Reshaping a nanobody against a bacterial repeat protein

The target was a bacterial tetratricopeptide repeat protein, from a family built of stacked pairs of helices. Its sequence, possibly one domain of a larger protein, was: MSTETHTNASEEPVQASVSLGVADLLKEGDGLAREKKWSEALERYRAAVAFEPANAHIHFLIGSCHFKLNEGPQAREALFRAVSLDPANEKIRTWIYRITGMYPGGQVPEA

The binder was a nanobody of 113 residues that started as: DVQLQASGGGSVQAGGSLRLSCVASQNVFGGYDNGWYRQVPGSQRERVALIFKSLALLAGSVEGRFTISRDNAKNSIYLQMNNLKPEDSAVYYCRAERSPTYWGQGTQVTVSS

A model of the two together, with the target as the first chain:
């Protein structure tokens, strides 16, 4: 299996509104979340994370939406990804404790 | 048909350390919800330290004092227990979740003040 690394202009996939950047998507998602429109907020956050896949905050927002939608496995997946990207973030750690009853304790190598 | 063998328990004074080991007869620790539980007589087993994929999760009572680790080549998980307290005294059980759940036989940890 070959993989290609590139930095060309094709880094912008065809998802999300053409006129919206990450900051605008997050602002719109946050507004929807304040109105408890979790699925709609999630759509905005997923579009945002496609542009910034290593942004821990966006993964945190995705996880909180899944939690509000009673989608436990998806909430855990997103929150664990968020804490892996930002291990010292107190807000993310608090949410993981809220959902699991346990604190994140760092990485355990697969082998 | 999967056997889990827990070891490393014993008696120590408060402030001491112990290292628990759990060896499986098959490769079962690569998934989710694997780790260590403990039980005091008359109580339910409680979670101590779990591995979820590559993330450790720790009970609040042991966070900062216990570390969980894994060696897939040896089909093993470990629990390093530092700064032990009398409240840590319990039988420690390792667990592997592979449908069904497998449990080790337990290893006693006794911490005296």
């Amino acid at each position: 299996m070959s993989t290609e690394t590139h930095t060309n202009a094709s880094e912008e996939p065809v998802q999300a509104s053409v006129s919206l950047g990450v900051a605008d998507l997050l602002k719109e998602g946050d507004g929807l979340a304040r109105e408890k429109k979790w699925s709609e907020a999630l759509e905005r956050y997923r579009a945002a994370v496609a542009f910034e896949p290593a942004n821990a905050h966006i993964h945190f927002l995705i996880g909180s939406c899944h939690f509000k939608l009673n989608e436990g496995p998806q909430a855990r997946e997103a929150l664990f990804r968020a804490v892996s990207l930002d291990p010292a973030n107190e807000k993310i750690r608090t949410w993981i404790y809220r959902i699991t009853g346990m604190y994140p304790g760092g990485q355990v190598p697969e082998a | 048909d999967v056997q889990l063998q827990a070891s490393g328990g014993g008696s120590v004074q408060a402030g001491g350390s112990l290292r628990l080991s759990c060896v499986a007869s098959q490769n079962v620790f690569g998934g989710y919800d694997n780790g260590w539980y403990r039980q005091v007589p008359g109580s339910q087993r409680e979670r101590v330290a779990l591995i979820f994929k590559s993330l450790a999760l720790l009970a609040g009572s042991v966070e900062g004092r216990f570390t969980i680790s894994r060696d897939n080549a040896k089909n093993s998980i470990y629990l390093q227990m530092n700064n032990l307290k009398p409240e840590d005294s319990a039988v420690y059980y390792c667990r592997a979740e592979r449908s069904p759940t497998y449990w080790g036989q337990g290893t006693q940890v006794t911490v005296s003040s």

The site on the target combined a helical surface, including Arg76, Phe80, Val83, Arg93 and Thr100, with the tail from Gly101 to Ala111. The nanobody's CDR2 ran alongside that tail, making backbone hydrogen bonds to it and reaching across to Phe80, with framework residues adding contacts. Numbering is sequential along each chain, not by an antibody scheme, and every residue named here below 75 is the binder's, while those above are the target's.

All structures and binding changes here were predicted by computer, not observed. Each design was made from, and compared with, the best one so far, called the reference.

The first design combined S54R and L55G. Ser54 had hydrogen-bonded to the target's Gln107 and Val108 backbone, while Leu55 lay against Phe80 and Val83. The thing to know about this pair is that it greatly weakened the predicted interaction. The model could not place the binder reliably. Glycine may have removed useful contact and loosened the backbone, though arginine could share the blame.

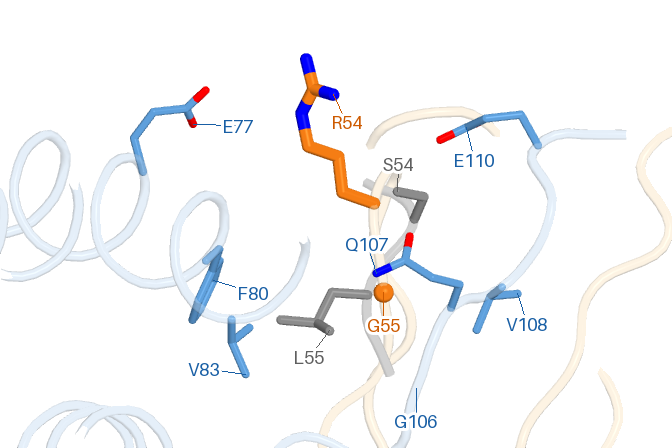
S54R and L55G overlaid on the earlier pose near target Phe80, Val83 and Gln107, with old side chains gray, new ones orange and target residues blue. These views use one predicted model apiece and draw its polar contacts as dashes; the text goes by what most predictions agree on, which may be fewer bonds.

L55Q changed only the leucine touching Phe80 and Val83. This swap improved predicted binding and became the reference. Gln55 left Val83 but stayed against Phe80, and it hydrogen-bonded to the target's Gln107 and Gly106 backbone. Glutamine probably suited this border between helix and tail because it offers both a hydrocarbon stem and a polar tip.

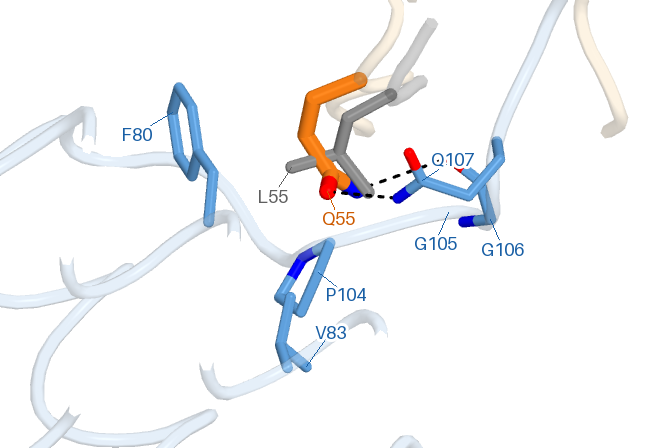
L55Q with target Phe80, Val83, Gly106 and Gln107.

Next came L57D with L58A. Leu57 had rested on the target's Phe80 and Met102, and Leu58 had touched Gly105 while pairing its backbone with Tyr103. Per the model, binding moved sharply downward from the reference, and no dependable pose emerged. Forcing a charge between greasy side chains was a likely cost, although the alanine's part could not be separated.

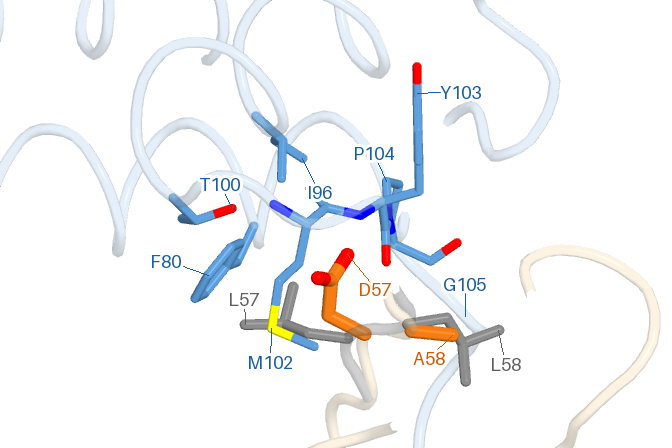
L57D and L58A overlaid on the earlier pose, with target Phe80, Met102 and Tyr103.

A56I and L58I altered two residues that touched the target's Gly105 and made backbone hydrogen bonds to the tail. Together they strengthened the predicted interaction, giving a new reference that also carried L55Q. The backbone bonds survived, Ile56 spread across Gly105 through Val108, Ile58 settled against Tyr103, and the binder's Leu57 reached Thr100. Isoleucine favors an extended backbone and adds nonpolar surface, either of which may have helped, but neither swap could be credited alone.

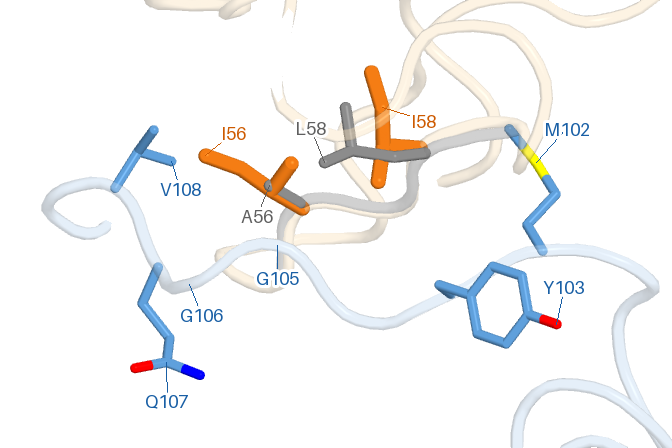
A56I and L58I with the target's tail from Met102 to Val108.

Consider I56Q, which replaced the isoleucine covering Gly105 through Val108. It worsened predicted binding. Gln56 kept the backbone bonds but lost touch with Gln107, the binder's Gln55 shifted its hydrogen bond from Gly106 to Gly105, and Ile58 came off Tyr103. A flexible polar side chain seemed a poorer fit here than a compact, branched one.

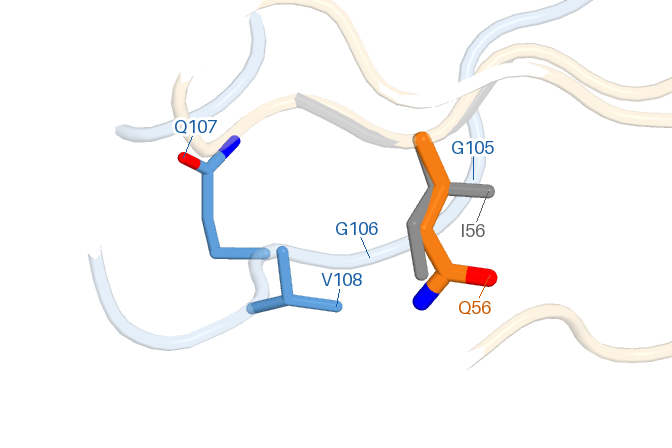
I56Q with target Gly105, Gly106, Gln107 and Val108.

S54K and I58R put positive charges where Ser54 paired with the target's Val108 backbone and Ile58 leaned on Tyr103. Modelled binding fell far below the reference. Lys54 made a salt bridge with Glu110, but Arg58 kept only its backbone bond, and the binder's Arg70 lost a hydrogen bond to the Pro109 backbone. The salt bridge apparently could not offset what the pair gave up.

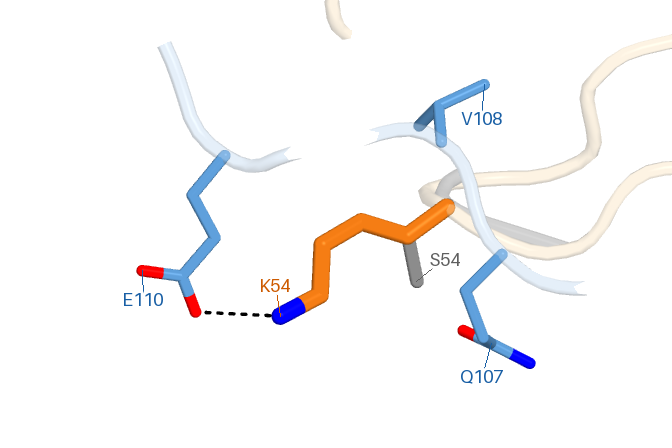
S54K with target Gln107, Val108 and Glu110.

Another design paired L50F with A59N. Leu50 had sat against the target's Met102, which Ala59 only grazed. These swaps greatly weakened the predicted interaction. Phe50 touched both Met102 and Phe80, and Asn59 remained at the margin. The contacts did not explain the drop.

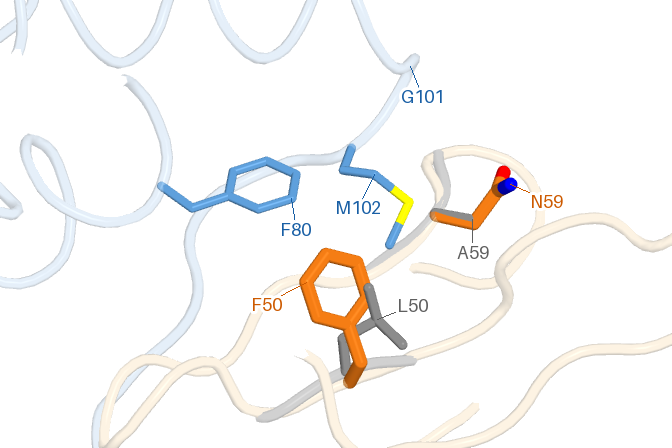
L50F and A59N with target Phe80 and Met102, the old binder overlaid on the new pose.

Consider L50D with L57I, changing both leucines that touched the target's Met102, with Leu57 also meeting Phe80 and Thr100. Predicted binding was much worse. Asp50 hardly reached Met102, Ile57 traded Thr100 for Tyr103, and Ile58 lost its side-chain contact with Tyr103. A new salt bridge from the binder's Asp33 to the target's Arg76 did not rescue it. Disturbing the nonpolar cover around Met102 was a plausible cause.

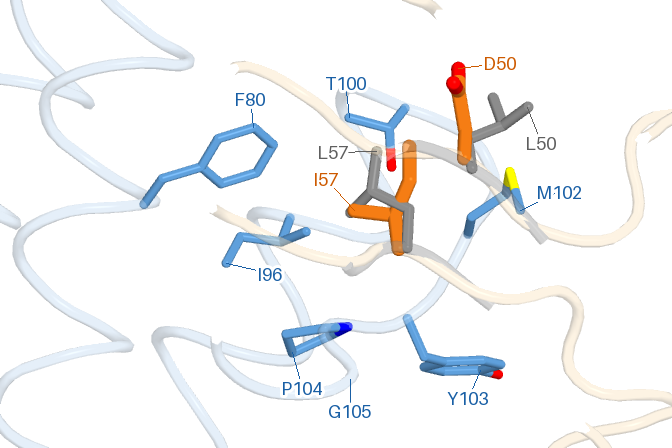
L57I and L50D with target Phe80, Thr100, Met102 and Tyr103.

L57F placed a ring where leucine had fitted among Phe80, Thr100 and Met102. Per the model, binding moved steeply downward. Phe57 reached Val83, Ile96 and Pro104, but left Thr100. Meanwhile the binder's Arg47 lost its hydrogen bond to the Thr100 backbone and approached the like-charged Arg76, while Gln55 and Ile58 shed contacts. The ring seemed to gain its own contacts by displacing its neighbors.

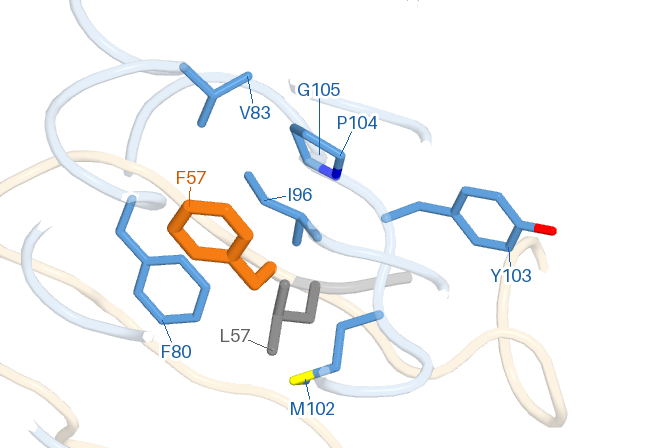
L57F with target Phe80, Val83, Ile96, Met102 and Pro104.

L57V tried a smaller side chain in the same space among Phe80, Thr100 and Met102. This swap also weakened the predicted interaction severely. Val57 touched Tyr103 instead of Thr100, and the binder's Arg70 and Asn72 lost contacts with Pro109 and Ala111. With both larger and smaller nonpolar residues faring badly, the position appeared to depend on leucine's particular shape.

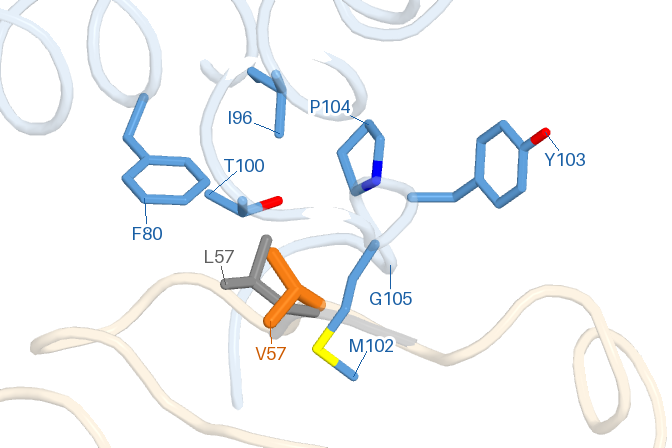
L57V with target Phe80, Thr100, Met102 and Tyr103.

Consider I51R, at an isoleucine that lay against the target's Val108. It made predicted binding far worse. Arg51 still touched Val108, but the binder's Arg70 lost its bond to Pro109 and Asn72 came away from Ala111. A long, charged side chain beside a nonpolar valine may have unsettled the end of the tail.

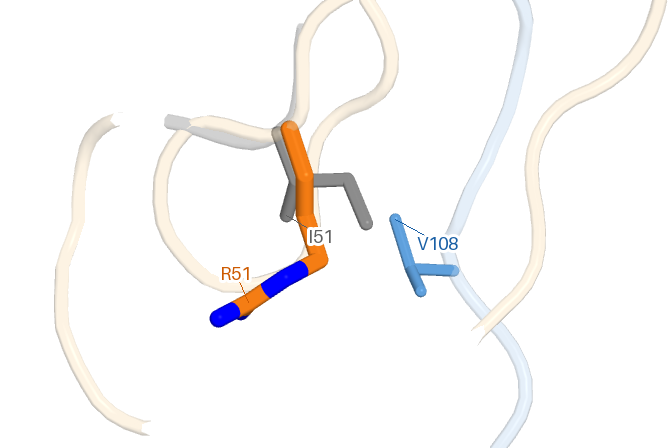
I51R with target Val108.

Q55W and I56W replaced the glutamine hydrogen-bonded to the target's Gly106 and Gln107 and the isoleucine covering Gly105 through Val108. Relative to the reference, modelled binding moved downward. Trp55 spread over Phe80, Arg81, Ser84 and Gln107 without glutamine's hydrogen bonds, while Trp56 kept the tail contacts and added a bond to Gly105. New salt bridges elsewhere did not reverse the result. Extra bulk was perhaps a poor exchange for glutamine's polar fit.

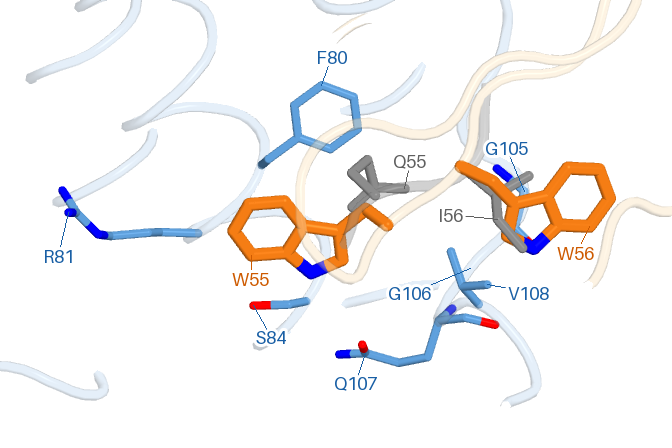
I56W and Q55W with target Phe80, Arg81, Ser84 and Gly105 through Val108.

G30N, at a CDR1 glycine that just brushed the target's Ala111, came with L57M, at the leucine among Phe80, Thr100 and Met102. The pair sharply weakened the predicted interaction. Met57 kept leucine's partners, Asn30 made no lasting contact, and the framework lost its hold on Pro109 and part of its contact with Ala111. Methionine's flexibility or the loss of glycine's backbone freedom could have been responsible.

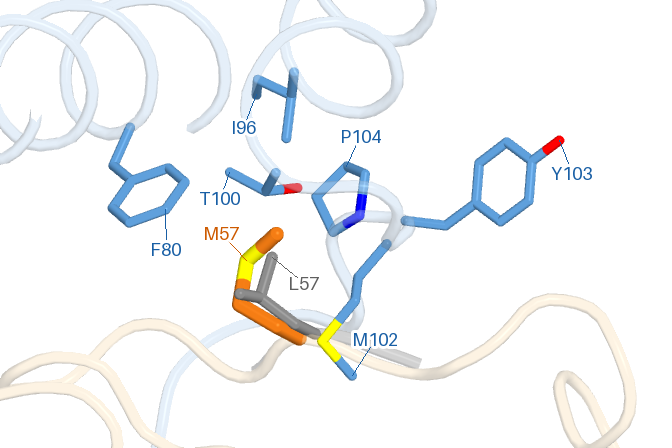
L57M with target Phe80, Ile96, Thr100 and Met102.

Consider I56E with I58W, replacing the isoleucines that lay on Gly105 through Val108 and on Tyr103. Predicted binding was much worse, and the model found no trustworthy arrangement for the complex. A charge against the tail, a bulky ring, or both may have disrupted the backbone pairing.

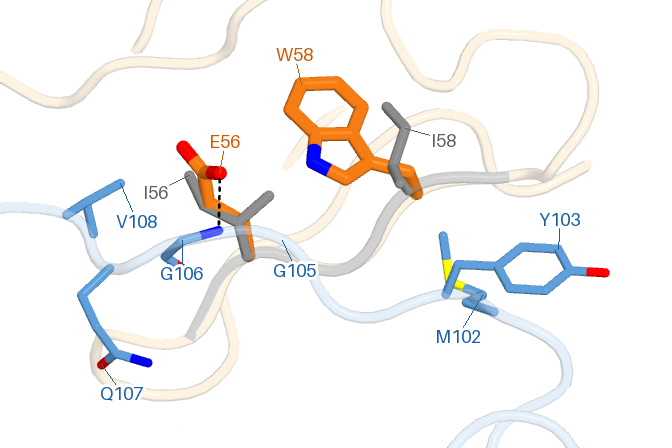
I56E and I58W with the target's tail from Met102 to Val108.

L50Y changed just the leucine against the target's Met102. Per the model, binding moved downward from the reference. Tyr50 still touched Met102, but the binder's Arg47 lost its hydrogen bond to the Thr100 backbone. The larger ring may have crowded this corner without offering a new contact.

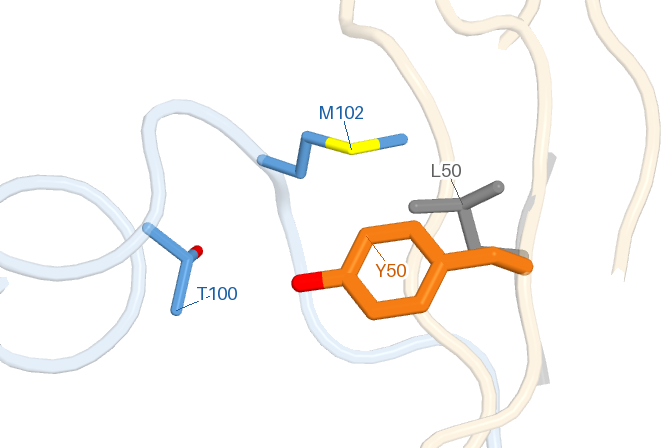
L50Y with target Thr100 and Met102.

F52H replaced the phenylalanine lying against the target's Arg76 and Phe80. The thing to know about this swap is that it left the predicted interaction about the same, so the reference stayed. His52 kept Phe80 and gave up Arg76, suggesting that a smaller, more polar ring was enough here.

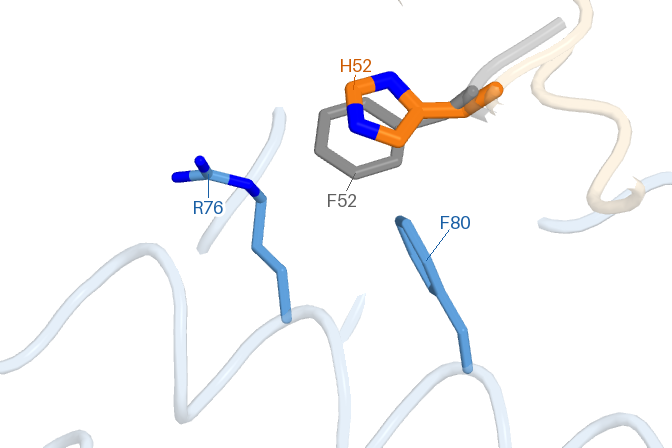
F52H with target Arg76 and Phe80.

Consider L50M and I58W, at the residues touching the target's Met102 and Tyr103, respectively. They worsened predicted binding substantially. Met50 still met Met102, while Trp58 kept its backbone bond to Tyr103 but lost the side-chain contact. That loss may have mattered, though tryptophan was never tried here alone.

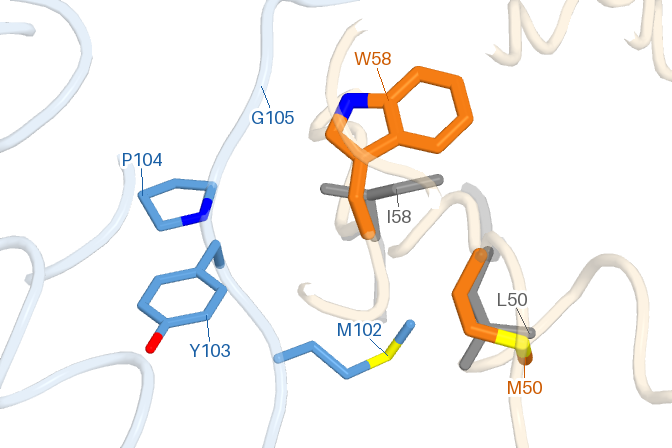
I58W and L50M with target Met102, Tyr103, Pro104 and Gly105.

S54E put an acid at the serine paired with the target's Val108 backbone. Modelled binding moved neither up nor down to any clear degree, and the swap was not kept. Glu54 preserved the backbone bond and touched the like-charged Glu110. This position probably contributed mainly through its backbone, since neither this potential repulsion nor the earlier lysine salt bridge had the effect its charges suggested.

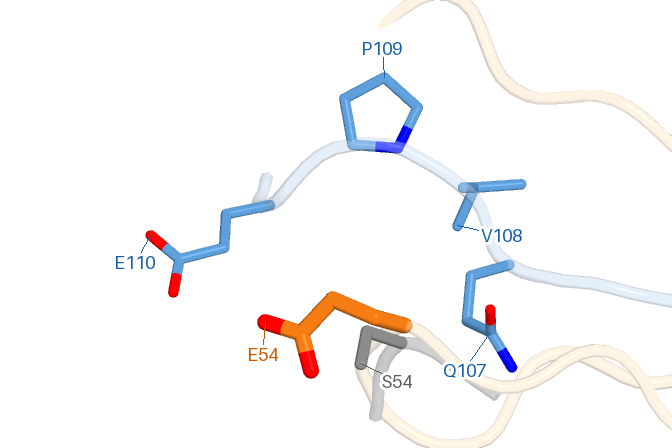
S54E with target Gln107, Val108, Pro109 and Glu110.

The best design overall carried L55Q, A56I and L58I. Its predicted binding was far better than the starting nanobody's, and its interface was modelled with confidence. Its sequence was: DVQLQASGGGSVQAGGSLRLSCVASQNVFGGYDNGWYRQVPGSQRERVALIFKSQILIAGSVEGRFTISRDNAKNSIYLQMNNLKPEDSAVYYCRAERSPTYWGQGTQVTVSS

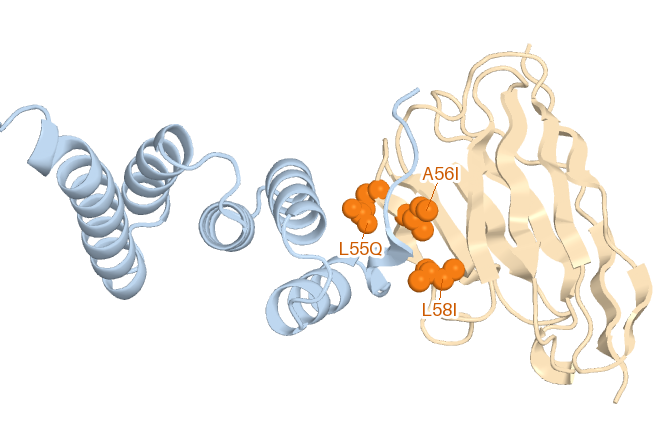
The final complex, with the target pale blue, the binder pale orange and the changed side chains as orange spheres.

For this target, the predictions favored a CDR2 whose backbone at positions 54, 56 and 58 paired with the tail from Tyr103 to Val108. They favored glutamine at 55, touching Phe80 while hydrogen-bonding to the tail, and compact isoleucines at 56 and 58. Leucine was preferred at 57, among Phe80, Thr100 and Met102, where every design with a replacement fared far worse. Leu50 against Met102 and Ile51 against Val108 were also best left alone, while position 52 tolerated histidine and 54 tolerated glutamate.

Around that core, the favored design kept framework contacts from Arg47 to Thr100, Glu63 to Arg93, and Arg70 and Asn72 to the end of the tail. The predictions argued against charges or large rings at the snug nonpolar positions, and against chasing a salt bridge or a bigger contact surface at the expense of the fit around it.